Client: My target is an archaeal DNA-binding protein: MAEFIPISQVKKMRSGINAKAEVKSKGDPRTVNLKNGGTVDVCDAVIADGETEDDQMKLTLWGDDIKAVNVGDVVVITNGYTNEFKGEVSLTKGKFGQMEVNPQ

The starting binder is a nanobody: EVQLVESGGGLVQPGRSLTLSCAASGFTFSLYLMGWYRQAPGKQRELVAAINSAGTFYADSVKGRFTISRDNAKNSIYLQMNSLRPEDTALYYCARIDDNEYVELNVWGQGTQVTVSS

Folding the sequences together gives this model.
């Protein structure tokens, strides 16, 4: 099957997303409070699969994934999902998804 | 505006089958992760099955007995429950599932009762 959806199309999706892209930048982590107590770190990165603005989007990294991902890495997300906040769409691995960094 | 309406619950004997249905409205149905949760008396609500364009997920306790399916043309999901056991007795909820591991904001239906008893 066709495994990867172009970033330009990922922005129109919500769930079941398979994508491959390069990490172009990585922001500073911040801490978020969980509703049942405790905290988790979250970090926004920019990923791209092409050279235009439409070929890039935000990737939201949670917890241990933050340290696993560096600028220049290739990430493969399987069964990911997107959120939208103030018109900006962000890809996340999600609880049913997987992320691979620099797969062979 | 988002509405999820469950149906198909009832009282059945152990070993029998039921099919639950959930009709959705108010959103672009085909784009979202959908699923079934259940809550038995005195227990927390638990995920039973989920489905999106990439595939399906099942709780270990129902694998091989329950099947989730999806009809995007009817904006509906279904749960085929075979070989029912008394332990499956619960209020079953349809959900549009928020897939965030850390900040879960599901949209819920009202629930349909399934009772498995002699």
């Amino acid at each position: 099957m066709a495994e990867f959806i172009p970033i330009s199309q990922v922005k129109k999706m919500r769930s079941g997303i398979n994508a491959k892209a390069e990490v172009k930048s990585k922001g500073d982590p911040r801490t978020v409070n969980l509703k049942n107590g405790g905290t988790v770190d979250v970090c926004d990165a920019v990923i791209a699969d092409g050279e235009t603005e439409d070929d890039q989007m935000k990737l939201t990294l949670w917890g241990d994934d933050i340290k696993a991902v560096n600028v220049g890495d290739v990430v493969v997300i399987t069964n990911g999902y997107t959120n939208e906040f103030k018109g900006e769409v962000s890809l996340t691995k999600g609880k049913f998804g997987q992320m691979e960094v620099n797969p062979q | 505006e988002v509405q999820l309406v469950e149906s198909g619950g009832g009282l059945v004997q152990p070993g029998r089958s039921l099919t639950l249905s959930c009709a959705a409205s108010g959103f672009t149905f085909s784009l979202y992760l959908m699923g079934w949760y259940r809550q038995a008396p005195g227990k927390q609500r638990e995920l039973v099955a989920a489905i999106n364009s990439a595939g399906t997920f099942y709780a270990d306790s129902v694998k091989g007995r329950f099947t989730i399916s999806r009809d995007n043309a009817k904006n509906s999901i279904y749960l085929q429950m075979n070989s029912l056991r008394p332990e499956d007795t619960a209020l079953y909820y349809c959900a549009r599932i928020d897939d965030n591991e850390y900040v879960e904001l599901n949209v819920w239906g009202q629930g349909t009762q399934v009772t498995v008893s002699s």

How does it sit on the target?

Consultant: All structures and outcomes here are model predictions, so experiments might show something different. Numbering runs sequentially along each chain, without an antibody scheme.

In the binder's CDR1, L31 and Y32 rest against target R14. Binder L33, framework L47 and CDR2's F57 gather around target F96. Also in CDR2, N52 hydrogen-bonds to target S15 and N79, while A54 meets target G16 and N79.

In CDR3, D99 lies against target Y81, G94 and F96 and hydrogen-bonds to the K95 and F96 backbone. Binder E101 touches target G94 and K95, and binder Y102 covers target L34, V40 and W62. Binder E104 makes a salt bridge with target K95 and a backbone hydrogen bond to K35.

Client: Is the I97V mutant a tighter or looser binder than the start?

Consultant: Neither; predicted affinity is about the same. This CDR3 isoleucine only grazes target K95, and the smaller valine grazes K95 and F96, so little seems at stake. The start remains the parent sequence, the best design so far.

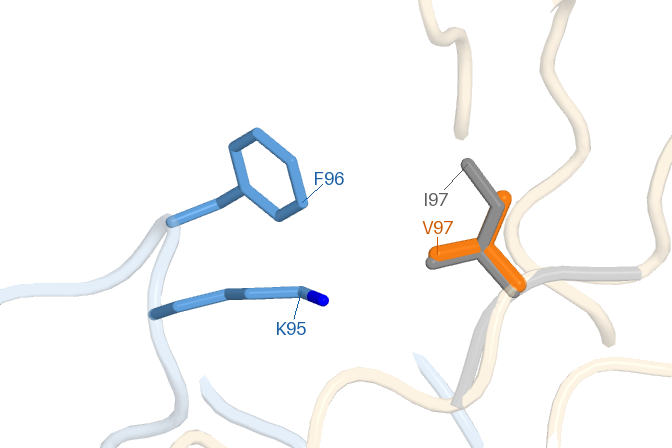
Binder I97V is shown near target K95 and F96, with the old side chain gray, the new one orange and target residues blue. In every panel, a dashed line is a polar contact in that particular model; the text goes by what most predictions agree on, which may be fewer bonds.

Client: Any binding benefit from A50I?

Consultant: None. It's a large predicted liability. A50 in CDR2 lightly brushes target F96, and with isoleucine the binder has no reliable placement. The branched side chain may be too bulky there.

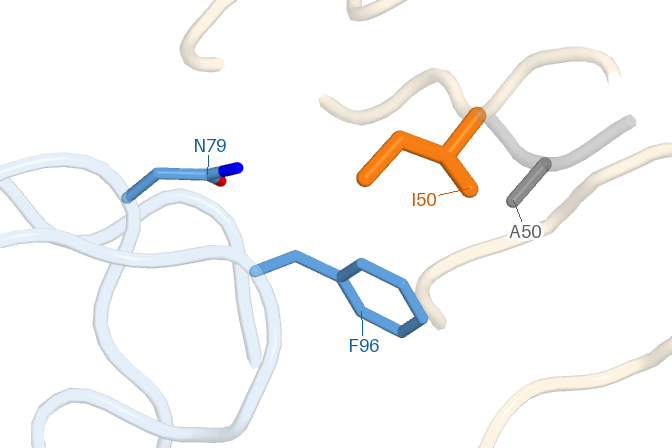
Binder A50I is shown with target N79 and F96.

Client: Is D99G predicted to improve on the parent sequence?

Consultant: No, it's a big step backward, with no dependable pose. Glycine removes the side chain that meets target Y81 and bonds to the backbone at K95 and F96. It may also make CDR3 too flexible.

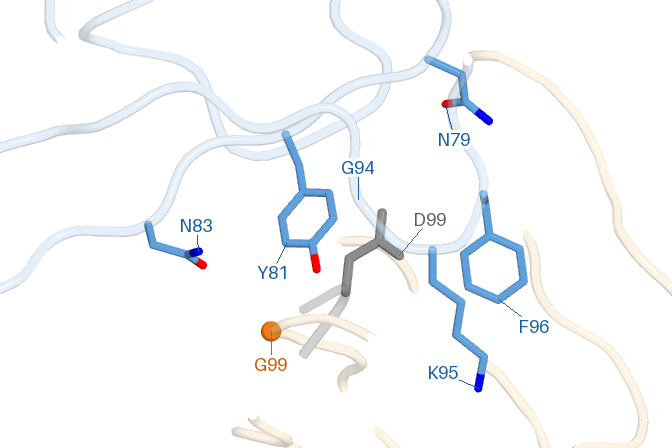
Binder D99G is shown with target Y81, G94, K95 and F96.

Client: In which direction does A54Q/F57Y push binding?

Consultant: Upward, in the model. Binder Q54 keeps alanine's contacts with target G16 and N79 and adds a hydrogen bond to the G16 backbone. Binder Y57 stays against target F96 while its hydroxyl reaches N79. Both CDR2 swaps bring polar groups to a polar patch, though neither can be credited alone. This mutant becomes the parent sequence.

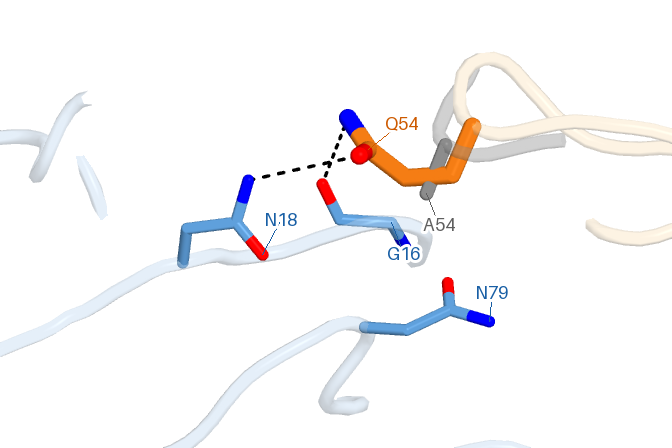
Binder A54Q is shown with target G16, N18 and N79.

Client: What is the expected affinity change for N100L?

Consultant: A large decrease. N100 in CDR3 leans on target W62, and the leucine mutant cannot be placed with confidence. Leucine might seem a natural partner for tryptophan, but the site may need asparagine's polarity or the loop shape it supports.

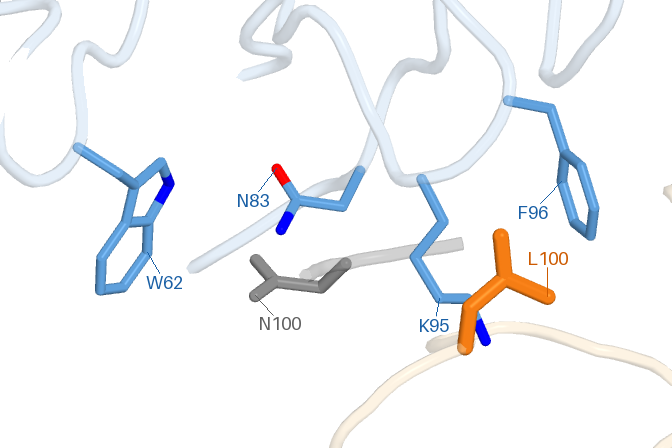
Binder N100L is laid onto the earlier design's pose, near target W62, N83, K95 and F96.

Client: Is L33I tighter or looser than the parent sequence?

Consultant: Much looser, by prediction. CDR1's leucine contacts target F96, whereas isoleucine leaves the binding pose uncertain. Their size and greasiness match, so branching next to the backbone is the likely problem.

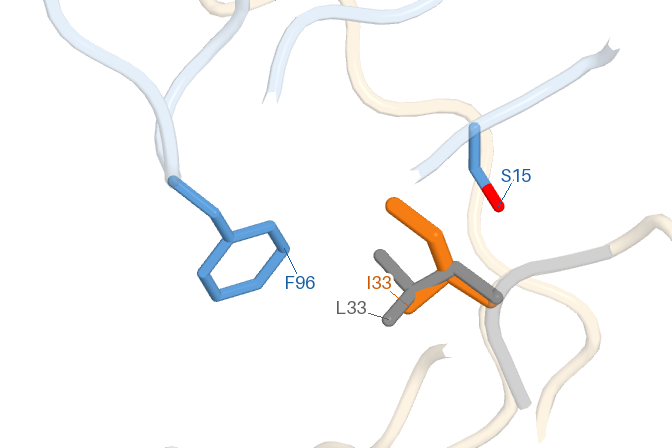
Binder L33I is shown with target S15 and F96.

Client: Does S53T/Y57S bring any binding benefit?

Consultant: None. It's a serious predicted liability, and no clear pose emerges. In the parent sequence, S53 skims target S15 and G16, while binder Y57 touches target F96 and bonds to N79. Losing that aromatic ring is a plausible cause, but the threonine could contribute too.

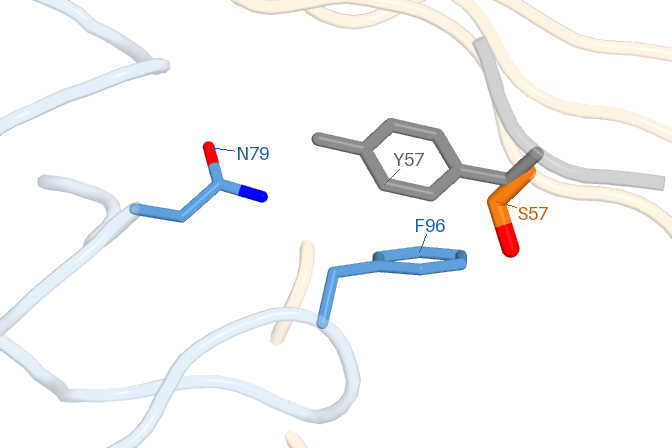
Binder Y57S is shown with target N79 and F96.

Client: Would D99Y be an improvement?

Consultant: No, it's predicted to be far worse. The aspartate fits against target Y81 and the G94 to F96 loop, bonding to the K95 backbone. With tyrosine there is no trustworthy pose, perhaps because a bulky neutral ring cannot replace a compact acid.

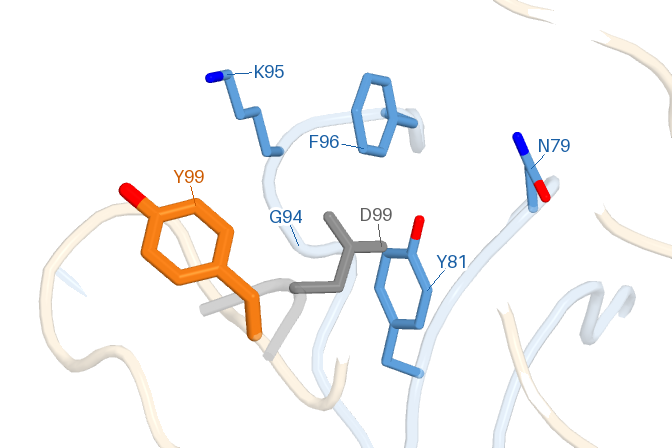
Binder D99Y is shown with target Y81, G94, K95 and F96.

Client: Which way does S53Y move binding?

Consultant: Downward, as modelled. This CDR2 position trades faint contact with target S15 and G16 for packing against M13. That new contact doesn't explain the loss. Serine stays.

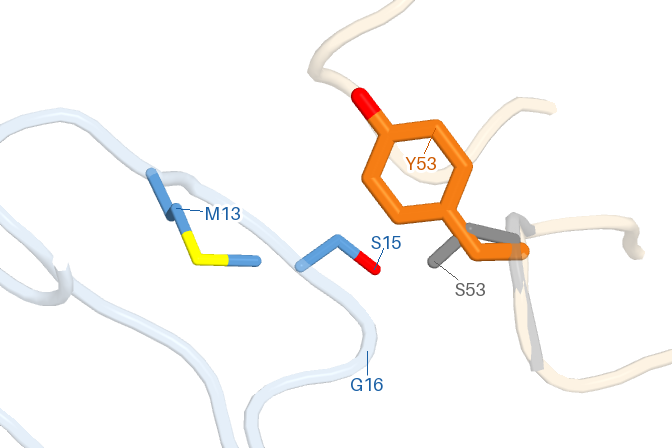
Binder S53Y is shown with target M13, S15 and G16.

Client: What affinity change is expected for D99E?

Consultant: An increase. Glutamate keeps the packing with target Y81 and F96 and the backbone pairing with K95. It gives up packing with G94 and K95 and the side-chain bond to K95's backbone, but now bonds to target S15, probably thanks to its longer reach. Elsewhere, binder N100 gains a hydrogen bond to target Y81, binder Y57 loses its bond to N79, and binder E101 leaves G94. The swap joins the parent sequence.

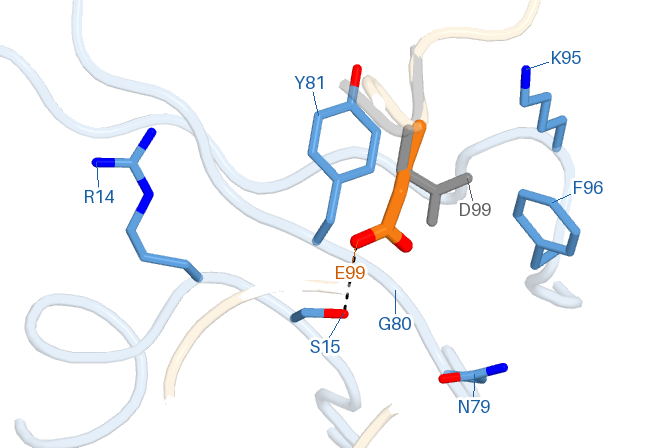
Binder D99E is shown with target S15, Y81, K95 and F96.

Client: Does Y102M/E104Q bind more tightly or more loosely?

Consultant: Far more loosely, in the prediction. Methionine still covers target V40 and W62, but neutral glutamine loses the salt bridge to target K95 and finds no lasting partner. Binder N100 also loses its bond to Y81. New contacts from binder L33, A50 and Y57 to target K95, F96 and N79, respectively, don't compensate. The missing charge is a reasonable suspect, although these CDR3 swaps aren't separated.

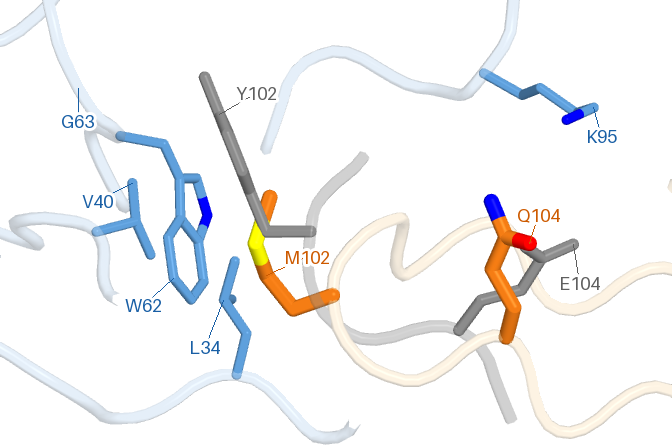
Binder Y102M/E104Q is shown with target V40, W62 and K95.

Client: Any benefit from L33M?

Consultant: Yes, a predicted benefit. Like leucine, methionine lies against target F96. Binder A50 now settles onto that ring too, and binder N100 adds a backbone hydrogen bond to target Y81. A flexible, unbranched chain may allow a closer fit, consistent with isoleucine's poor showing. M33 is carried forward.

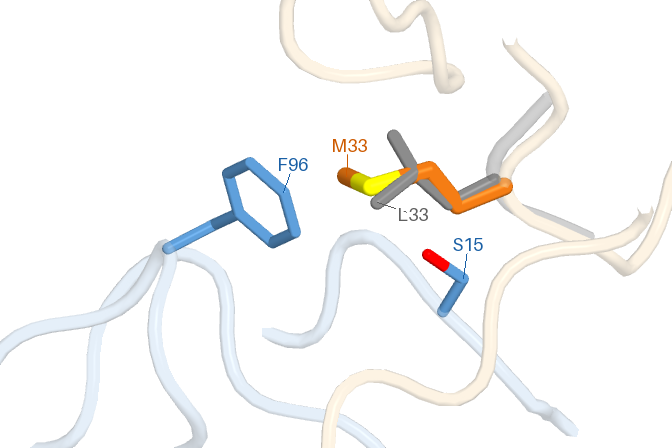
Binder L33M is shown with target S15 and F96.

Client: Is I97G/E99D predicted to beat the parent sequence?

Consultant: No, it falls far behind, without a credible pose. Binder I97 now rests on target F96 in the parent sequence, and glycine removes that side chain, while shortening E99 may forfeit the bond to target S15. Earlier designs hold a pose with aspartate, which casts suspicion on glycine without isolating it.

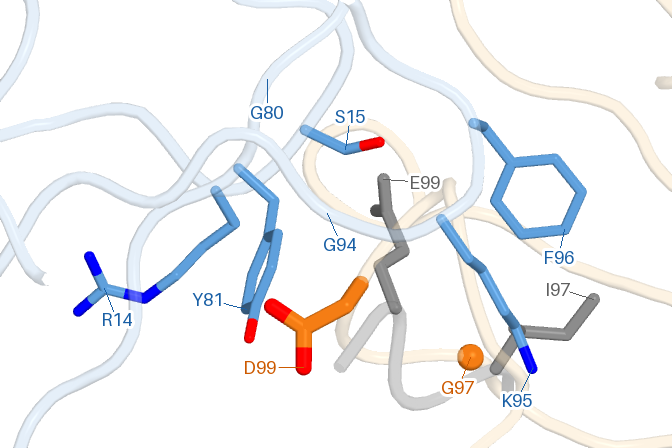
Binder I97G/E99D is laid onto the earlier design's pose, near target S15, Y81, K95 and F96.

Client: In which direction does A50F push binding?

Consultant: Sharply downward, as computed. Phenylalanine touches target F96 as alanine does, and binder S53 gains a bond to the target S15 backbone. However, binder Y57 comes off F96, and binder N100 loses its backbone bond to Y81. Together with A50I, this suggests that bulk here crowds the neighbours.

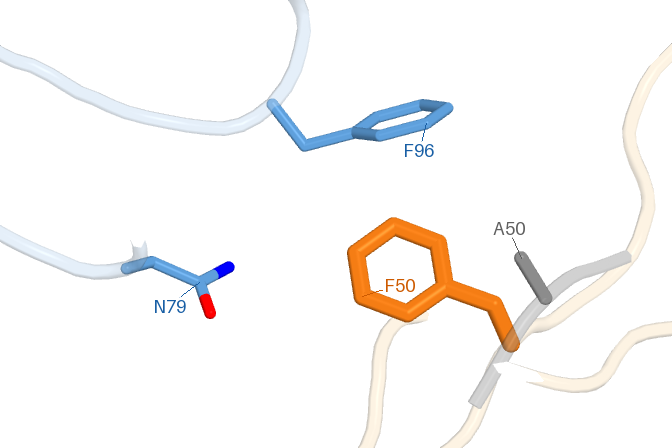
Binder A50F is shown with target N79 and F96.

Client: What is the expected affinity change for T56I?

Consultant: None to speak of. Neither side chain at this CDR2 position engages the target consistently. Binder Q54 loses its bond to the target G16 backbone, apparently at little cost. The parent sequence stands.

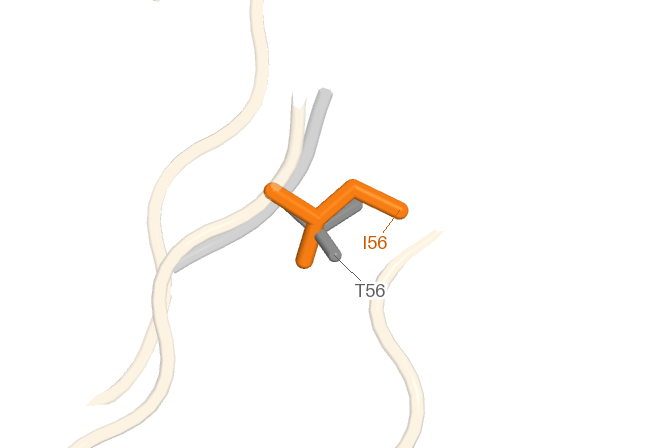
Binder T56I is shown with no target residue close enough to draw.

Client: And is T56I/V103I tighter or looser?

Consultant: Neither; modelled affinity roughly matches the parent sequence, which stays. Position 56 still lacks a steady partner, and Q54's bond to target G16 again disappears. In CDR3, isoleucine meets target W62 as valine does, so the extra carbon seems to add little.

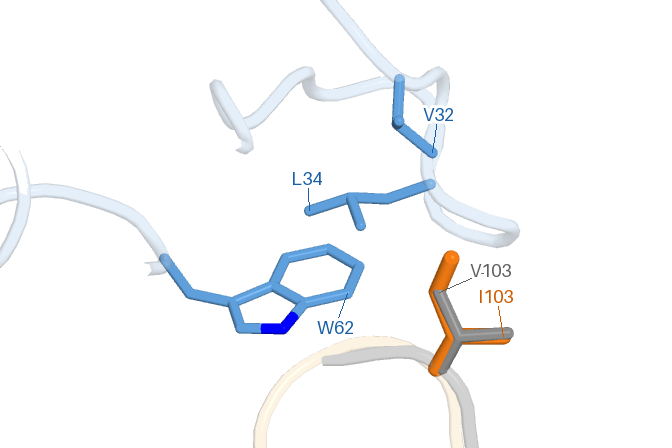
Binder V103I is shown with target V32, L34 and W62.

Client: Any binding benefit from Y57M?

Consultant: No predicted benefit, no harm. Methionine takes over tyrosine's contact with target F96, although binder A50 slips off that ring. A sizeable hydrophobic chain seems sufficient here, even without aromaticity. Y57 is retained.

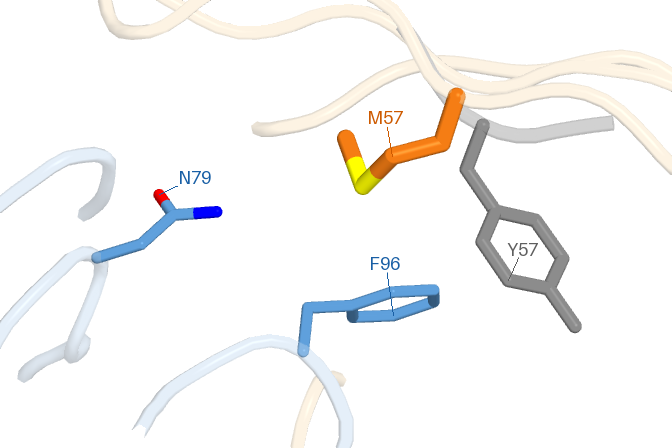
Binder Y57M is shown with target N79 and F96.

Client: Which design is best overall?

Consultant: The one carrying L33M/A54Q/F57Y/D99E: EVQLVESGGGLVQPGRSLTLSCAASGFTFSLYMMGWYRQAPGKQRELVAAINSQGTYYADSVKGRFTISRDNAKNSIYLQMNSLRPEDTALYYCARIDENEYVELNVWGQGTQVTVSS

It is predicted to bind far better than the start, with a confidently modelled interface.

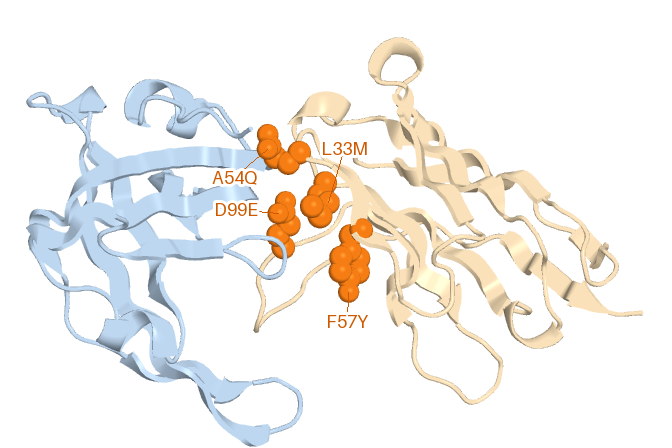
The whole final complex is shown with the target pale blue, the binder pale orange and side chains that differ from the start as orange spheres.

Client: So what does this target want from a binder?

Consultant: The predictions favor a well-fitted hydrophobic surround for target F96: flexible methionine at binder position 33, small alanine at 50, and tyrosine or methionine at 57, supported by L47 and I97. Beside it, they favor polar binder residues N52 and Q54 facing target S15, G16, N18 and N79.

In CDR3, they favor glutamate at 99 to reach target S15 while pairing backbones with K95, and asparagine at 100 to bond with target Y81. Binder Y102 and V103 cover target W62, and binder E104 offers K95 a negative charge.

They disfavor bulk at binder position 50, isoleucine at 33, tyrosine at 53, glycine or tyrosine at 99, and leucine at 100, along with the pairs S53T/Y57S, I97G/E99D and Y102M/E104Q. Around target F96, side-chain shape appears to matter more than added hydrophobic surface.